# A nanobody against a pyridoxamine 5'-phosphate oxidase family protein

The surface this nanobody covers combines a pair of aspartates, a loop bearing a tyrosine and a histidine, and nearby helices with charged side chains. It belongs to a pyridoxamine 5'-phosphate oxidase family protein from an unclassified Nocardioides. Every structure and outcome here is a computational prediction, with no assay behind it.

Target sequence: MSDTGRLVDIDATESWALVGQQSVCRIAWTSGDGPVVIPVNHVVHDGALWVRTTAYSKMVREVDDVRVAVLVDDLDRTTHLGWSVQLRGIAQVHYHAEEVPEPVRALQTWAPGTRALWVELQPDQVTGRRLVADG

Starting nanobody: QVQLVESGGGLVQAGGSLRLSCAASGFTREVWRMEWYRQAPGKEREGVARIRTSGHGTRYADSVKGRFTISRDNAKNTVYLQMNSLKPEDTAVYYCNVIAFDASDGYDSYWGQGTQVTVSA

The two are predicted to dock like this:
């Protein structure tokens, strides 16, 4: 395949804006039996990514104070053009709603549970890439 | 019956140290993490420090990093908060909070009665 697209970097400001335009991300971490990745609803607030989940999810037990990776993307299935943003850092689980900013607490998830917990990621690395057409 | 007993609070001069303890008893299920919170008069309660059951997952509020150290003694089911270089801004009631996973409905959160820390200028 000739290079019909090329990857260009996206700065942190644009990367965060793109992440905030999406409502689903993929969060990945190292589990005891290998890497795990799952889709979750997210919201961006004040330089952090927030995910609402349930108390017994494998994610809650394994990501608290652990380095994780989050991928958000929007790629056209026909042209294969679009963008991706990777966020990496130490995740924190919040068990008390008063620790969670009110706009975040209002977040509705696409998979609601009977008891909600929030995972916060203040990333130490944000890497944005856009796949653009060569001509 | 689940009980959390905090101790170690008191009056101390700025620059001084205190060691808080929280002894947990009556738990029949896994204690996932133990935390210290504080609430100053007229302010919202804030997290100070936490430690997971394994003892490796510690986290501190930015305002206390480098001055406070959380630790635990699993044999005594007790968590400690060593508070050094105390400032008047650290004056608050300090609360112990325990998260224990419940096999039927997720988790339960337990709070102690609190211990007063007062740091004079």

Numbering runs sequentially along each chain rather than following an antibody scheme. Residues belong to the binder unless marked as the target's. Each step is compared with the baseline, the best design so far.

## CDR2 and the acidic patch

The first step is Arg50Tyr/Asp102Gly. In CDR2, Arg50 forms salt bridges with target Asp64 and Asp65 and rests against target Gln92, while Asp102 in CDR3 only grazes target Tyr56. As far as predicted binding goes, the pair is detrimental. No reliable pose emerges, though losing a positive charge beside two carboxylates is a plausible cause.

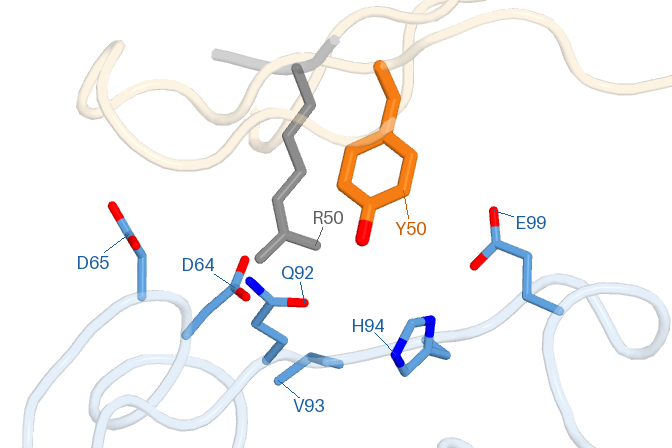
Arg50Tyr near target Asp64, Asp65 and Gln92, with the old side chain gray, the new one orange and target residues blue. These views use one predicted model apiece and draw its polar contacts as dashes; the discussion ignores those that don't recur across predictions.

Arg50Tyr/Tyr107Arg combines the same mutation with one in CDR3, where Tyr107 lies against target Ala55, Tyr95, Arg115 and Leu117 and hydrogen-bonds to the backbone of target Tyr95. The computed verdict is detrimental, again without a dependable pose. Besides losing Arg50, the variant may be bringing a positive charge too close to target Arg115.

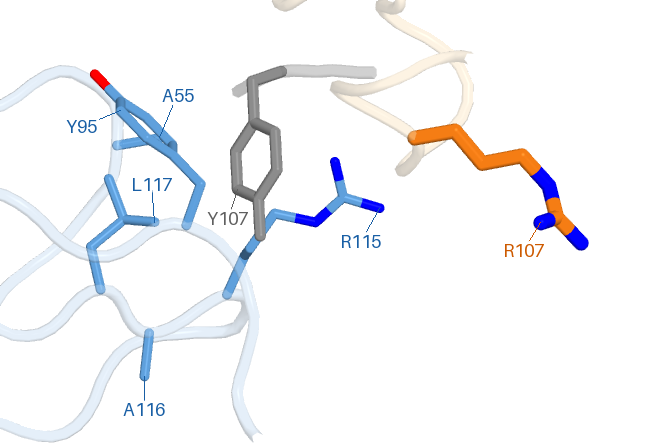
Tyr107Arg laid onto the earlier design's pose, beside target Tyr95, Arg115 and Leu117.

Next comes Arg52Glu/Asp105Trp. Arg52 in CDR2 hydrogen-bonds to the backbone of target Asp64, and Asp105 in CDR3 brushes target Tyr56 and Arg115. What the pair does, basically, is sharply reduce predicted binding. The pose is uncertain. Glutamate would probably be repelled by the aspartates, although the bulky tryptophan may contribute.

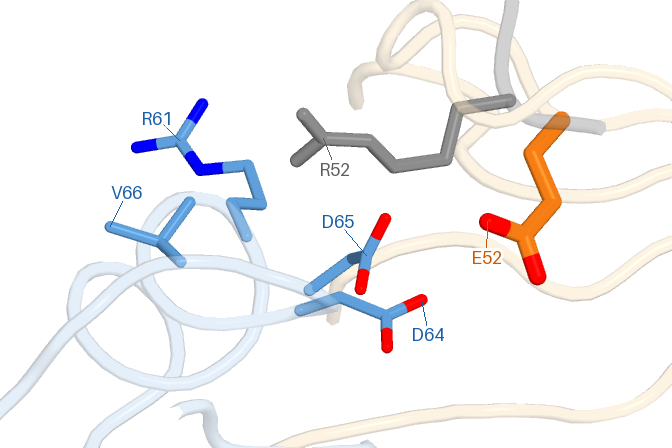
Arg52Glu beside target Arg61, Asp64 and Asp65.

Arg52Tyr changes that same backbone-bonding arginine on its own. Against the baseline, its predicted binding is better, and it becomes the new baseline. Tyr52 hydrogen-bonds to target Asp64 and lies across both aspartates. Nearby, Trp32 shifts its packing toward target Asp64, and Arg50 trades its salt bridge with that residue for a hydrogen bond to target Gln92. A broad ring with a polar tip seems to suit this spot better than a flexible positive charge.

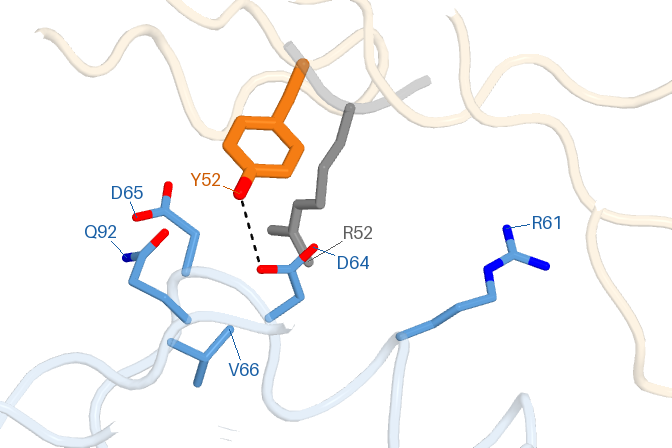
Arg52Tyr beside target Asp64, Asp65 and Gln92.

Arg50Ser/Tyr107Phe alters Arg50, now bonded to target Gln92, and Tyr107, which packs against target Tyr95, Arg115 and Leu117 and hydrogen-bonds with the first two. In the model, the pair appears to compromise binding. Ser50 is probably too short to reach the target, and Phe107 keeps the packing but loses the hydrogen bonds. Either loss could explain the result.

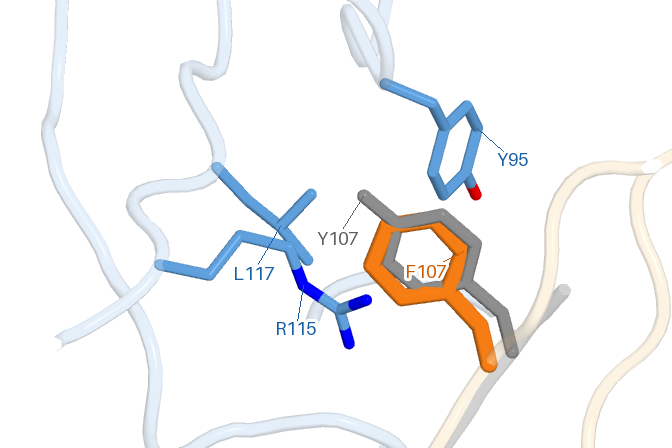
Tyr107Phe among target Tyr95, Arg115 and Leu117.

## CDR3 and the two target arginines

In Arg29Tyr/Phe101Tyr, the CDR1 arginine has no lasting target contact, while the CDR3 phenylalanine sits against target Arg61 and Tyr95. Incorporating both is predicted to boost affinity, and both are carried forward. Tyr101 keeps the packing and adds a hydrogen bond to target Tyr95, and Arg50 regains its salt bridge with target Asp64. Tyr29 stays clear of the target. The hydroxyl at 101 is the more obvious explanation, but this step cannot separate the two mutations.

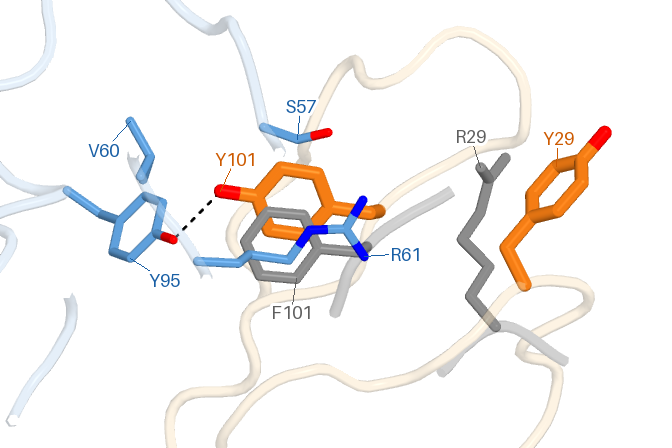
Phe101Tyr and Arg29Tyr, shown with target Ser57, Arg61 and Tyr95.

Asp105Leu replaces a residue that, in this baseline, packs and hydrogen-bonds with target Ser57 and forms a salt bridge with target Arg61. For predicted binding, the mutation is detrimental. Leu105 offers only a backbone hydrogen bond to target Arg115, and Tyr101 loses contact with target Tyr95. Leucine is similar in size to aspartate, so the carboxylate is probably what matters, perhaps by holding the loop in place.

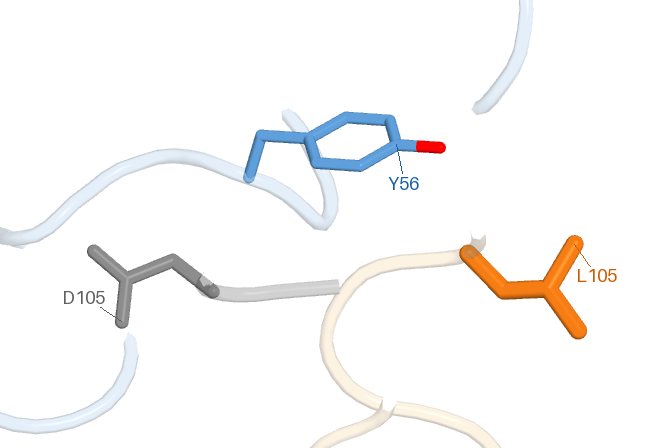
Asp105Leu near target Tyr56, with the old binder laid onto the new pose.

Ser54Asp/Gly106Glu adds acids at two positions, in CDR2 and CDR3, that have no steady contact with the target. The computed verdict is beneficial, and the pair joins the baseline. Asp54 still makes no stable contact, and Glu106 just grazes target Arg115. Attraction to that arginine might help, but the contacts do not really explain the gain.

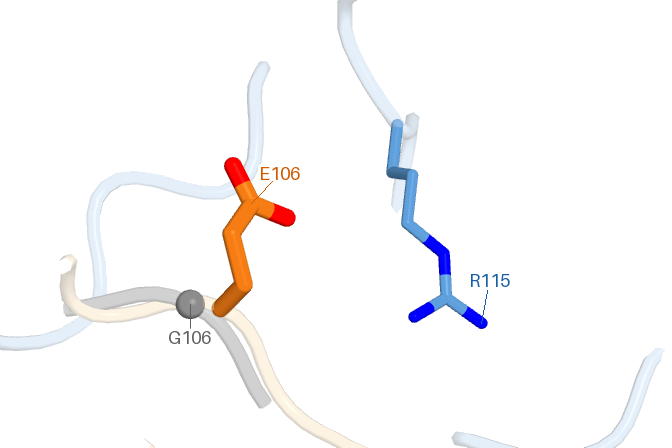
Gly106Glu beside target Arg115.

## Around target Tyr95 and His96

Ile99Val/Asp108Ser trims two CDR3 residues: Ile99 rests on target Tyr95, and Asp108 lightly touches target Arg115. Basically, it leaves predicted binding as it was, so the baseline stands. Val99 still reaches the tyrosine, and Ser108 loses a contact that was marginal anyway. Neither the extra carbon nor the charge seems to count for much.

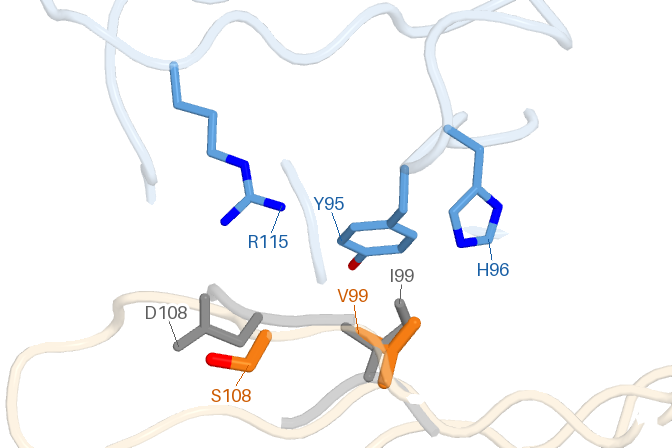
Ile99Val and Asp108Ser near target Tyr95, His96 and Arg115.

Arg50Lys/Tyr107Phe makes two conservative swaps. Arg50 bonds with target Asp64 and Gln92, while Tyr107 packs against target Tyr95, Arg115 and Leu117. Compared with the baseline, modelled binding is worse. Lys50 keeps the bond to target Gln92 but moves its salt bridge to target Asp65, and Phe107 preserves the tyrosine's contacts. Arginine's broader bonding geometry or tyrosine's hydroxyl may matter, though the contacts do not settle which.

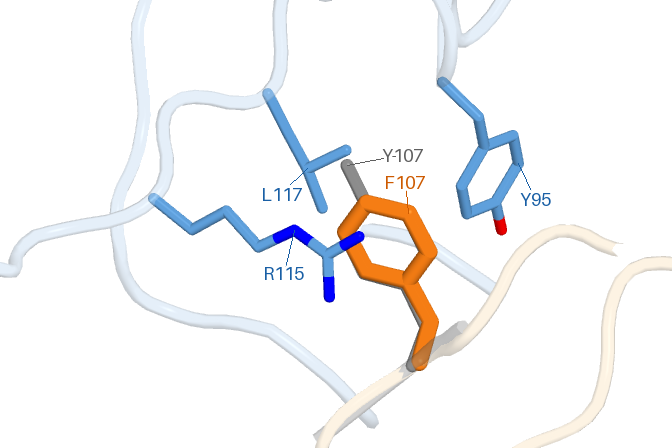
Tyr107Phe against target Tyr95, Arg115 and Leu117.

Asn97Thr changes a CDR3 residue that hydrogen-bonds to target His96. In the predictions it appears neutral, and it is not kept. Thr97 hardly reaches the histidine and Ser109 also loses its bond there, while Trp32, Tyr37 and Asp105 pick up contacts. The asparagine's bond may be minor, or those gains may offset it.

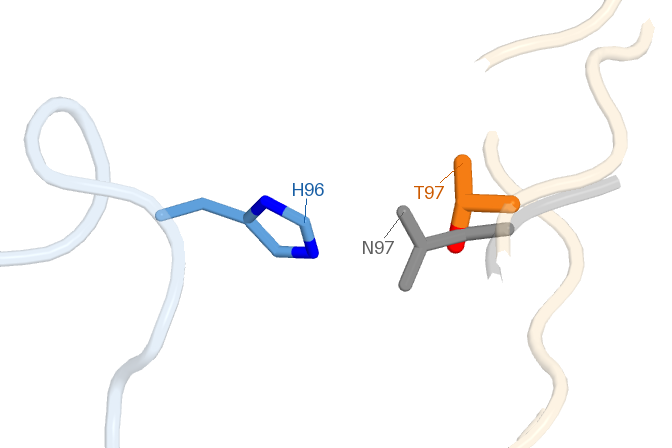
Asn97Thr beside target His96.

Tyr52Glu/Ile99Val changes the ring covering the target's aspartates and the isoleucine on target Tyr95. Incorporating the pair is expected to reduce affinity greatly, and no trustworthy pose is found. Since Val99 was tolerated earlier, suspicion falls on Glu52, which removes the ring and puts an acid beside two others.

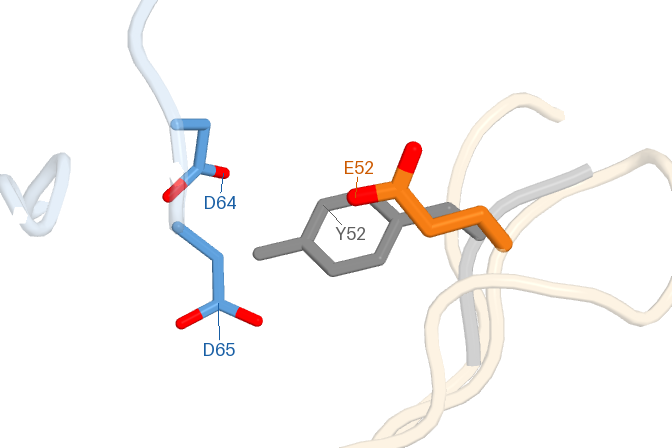
Tyr52Glu laid onto the earlier design's pose, next to target Asp64 and Asp65.

Ile99Val/Tyr107Asn shrinks two residues that touch target Tyr95, with Tyr107 also covering target Arg115 and Leu117. For predicted binding, this is strongly detrimental, and the pose cannot be placed with confidence. Asn107 is the likelier cause, because a small polar amide cannot fill the largely nonpolar space that the ring occupied.

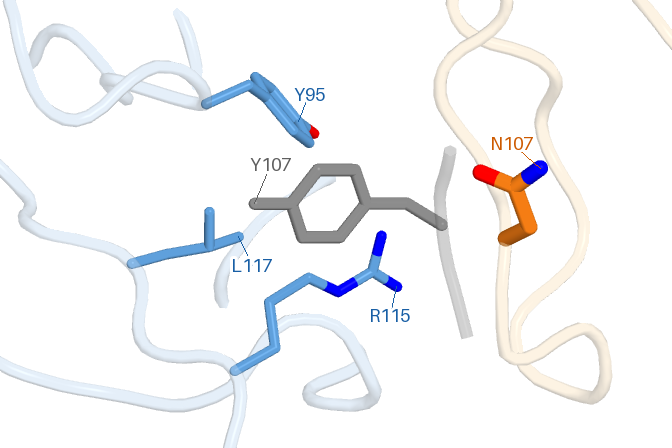
Tyr107Asn near target Tyr95, Arg115 and Leu117.

Tyr101Leu swaps out the ring that packs against target Arg61 and Tyr95 and hydrogen-bonds to the latter. The computed verdict is detrimental. Leu101 makes no lasting contact, Trp32 loses its bond to target Tyr95, and Asp105 loses its salt bridge with target Arg61. Hydrophobicity alone seems insufficient here, and the flat ring may also support its neighbours.

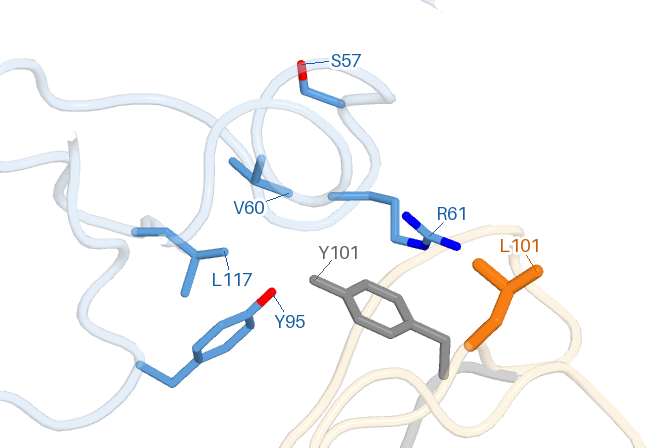
Tyr101Leu near target Ser57, Arg61 and Tyr95.

Tyr101Glu puts an acid in the same place, beside target Arg61 and Tyr95. It lowers predicted binding. Glu101 never settles against the arginine, and the same Trp32 and Asp105 bonds disappear, although Glu106 gains a salt bridge with target Arg115. Two very different replacements with similar effects suggest that the aromatic shape is what counts.

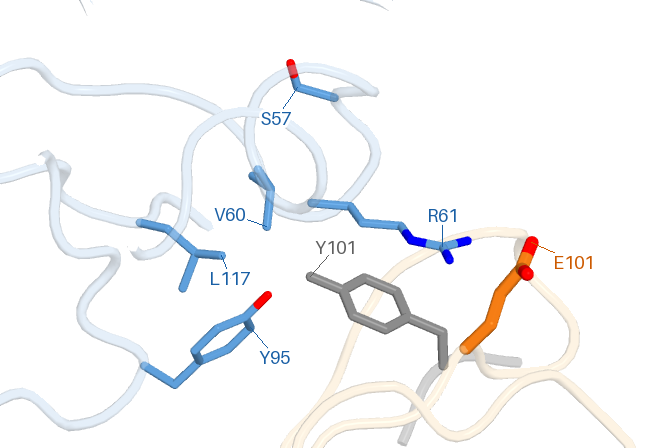
Tyr101Glu near target Ser57, Arg61 and Tyr95.

Arg50Tyr/Ser109Tyr replaces the arginine bonded to target Asp64 and Gln92 and a CDR3 serine that hydrogen-bonds to target His96. Modelled binding is judged worse than the baseline's. Tyr50 bonds to target Glu99 instead, Tyr109 rests against the histidine, and framework Arg45 loses a salt bridge with target Glu98. The new contacts apparently do not repay the lost ones, consistent with the other variants lacking Arg50.

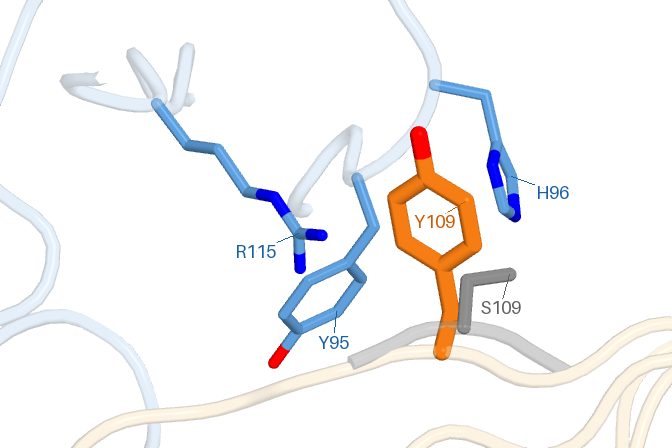
Ser109Tyr near target Tyr95, His96 and Arg115.

## The aspartates and their flanks

Tyr52Leu/Glu106Arg changes the tyrosine on target Asp64 and Asp65 and the glutamate grazing target Arg115. In the model, it appears to compromise binding severely. Leu52 touches only target Asp64, with no hydrogen bond, and Arg106 lies against target Tyr56. Reduced coverage of the aspartates and a positive charge near target Arg115 could both contribute.

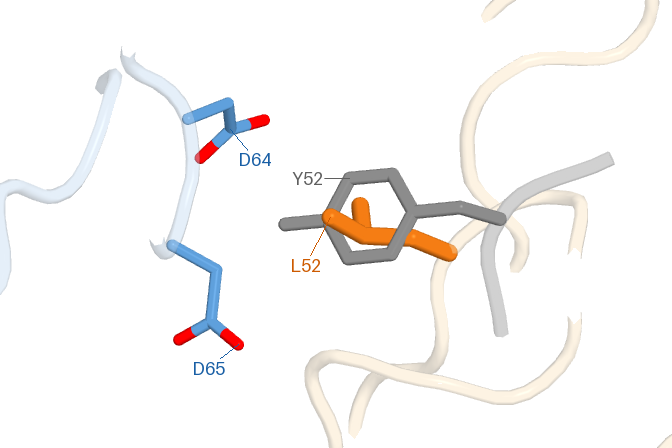
Tyr52Leu beside target Asp64 and Asp65.

Glu30Met/Tyr52Ala alters that tyrosine together with a CDR1 glutamate that forms a salt bridge with target Arg61. Incorporating both is predicted to reduce affinity sharply. Met30 still leans on the arginine but cannot pair with its charge, and Ala52 no longer holds any contact. The cost is probably shared, though the split is unknown.

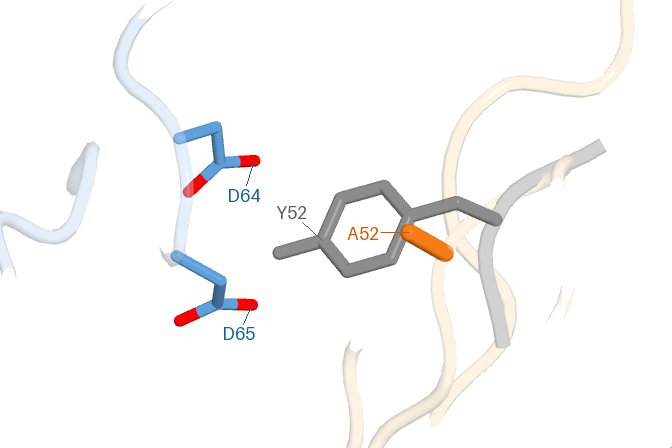
Tyr52Ala beside target Asp64 and Asp65.

## The whole interface

The best design overall carries Arg29Tyr/Arg52Tyr/Ser54Asp/Phe101Tyr/Gly106Glu. Its predicted binding is far better than the starting nanobody's, and its interface is modelled with confidence.

Final nanobody: QVQLVESGGGLVQAGGSLRLSCAASGFTYEVWRMEWYRQAPGKEREGVARIYTDGHGTRYADSVKGRFTISRDNAKNTVYLQMNSLKPEDTAVYYCNVIAYDASDEYDSYWGQGTQVTVSA

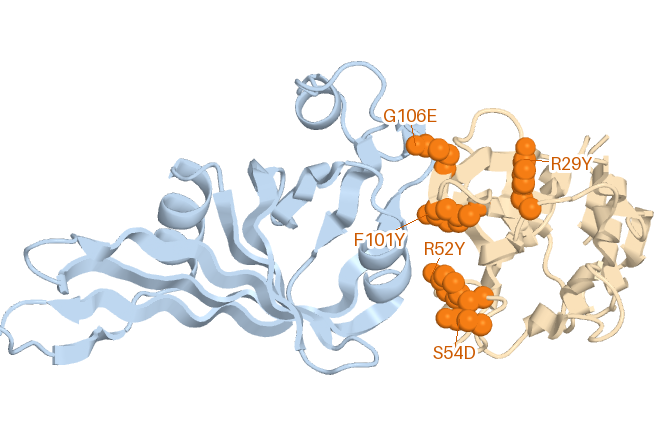
The final complex, with the target pale blue, the binder pale orange and side chains that differ from the start as orange spheres.

The predictions favor aromatic rings at three binder positions. Tyrosine at 52 covers and hydrogen-bonds to the target's acidic patch, tyrosine at 101 lies against target Arg61 and Tyr95, and tyrosine at 107 spans target Tyr95, Arg115 and Leu117. Single mutations support the first two directly, while the case for 107 rests on paired changes.

Around those rings, the models favor matched charges: arginine at 50 facing target Asp64, aspartate at 105 facing target Arg61, and probably glutamate at 30 facing the same arginine. Every variant without Arg50 is predicted to bind worse, though each has a second mutation. Acids at 54 and 106 help as a pair, for unclear reasons, and positions 97, 99 and 108 tolerate the modest changes tried.

The predictions argue against an acid or a smaller nonpolar side chain at 52, giving up the ring at 101 or 107, and a hydrophobic residue at 105. More tentatively, they disfavor positive charge near target Arg115.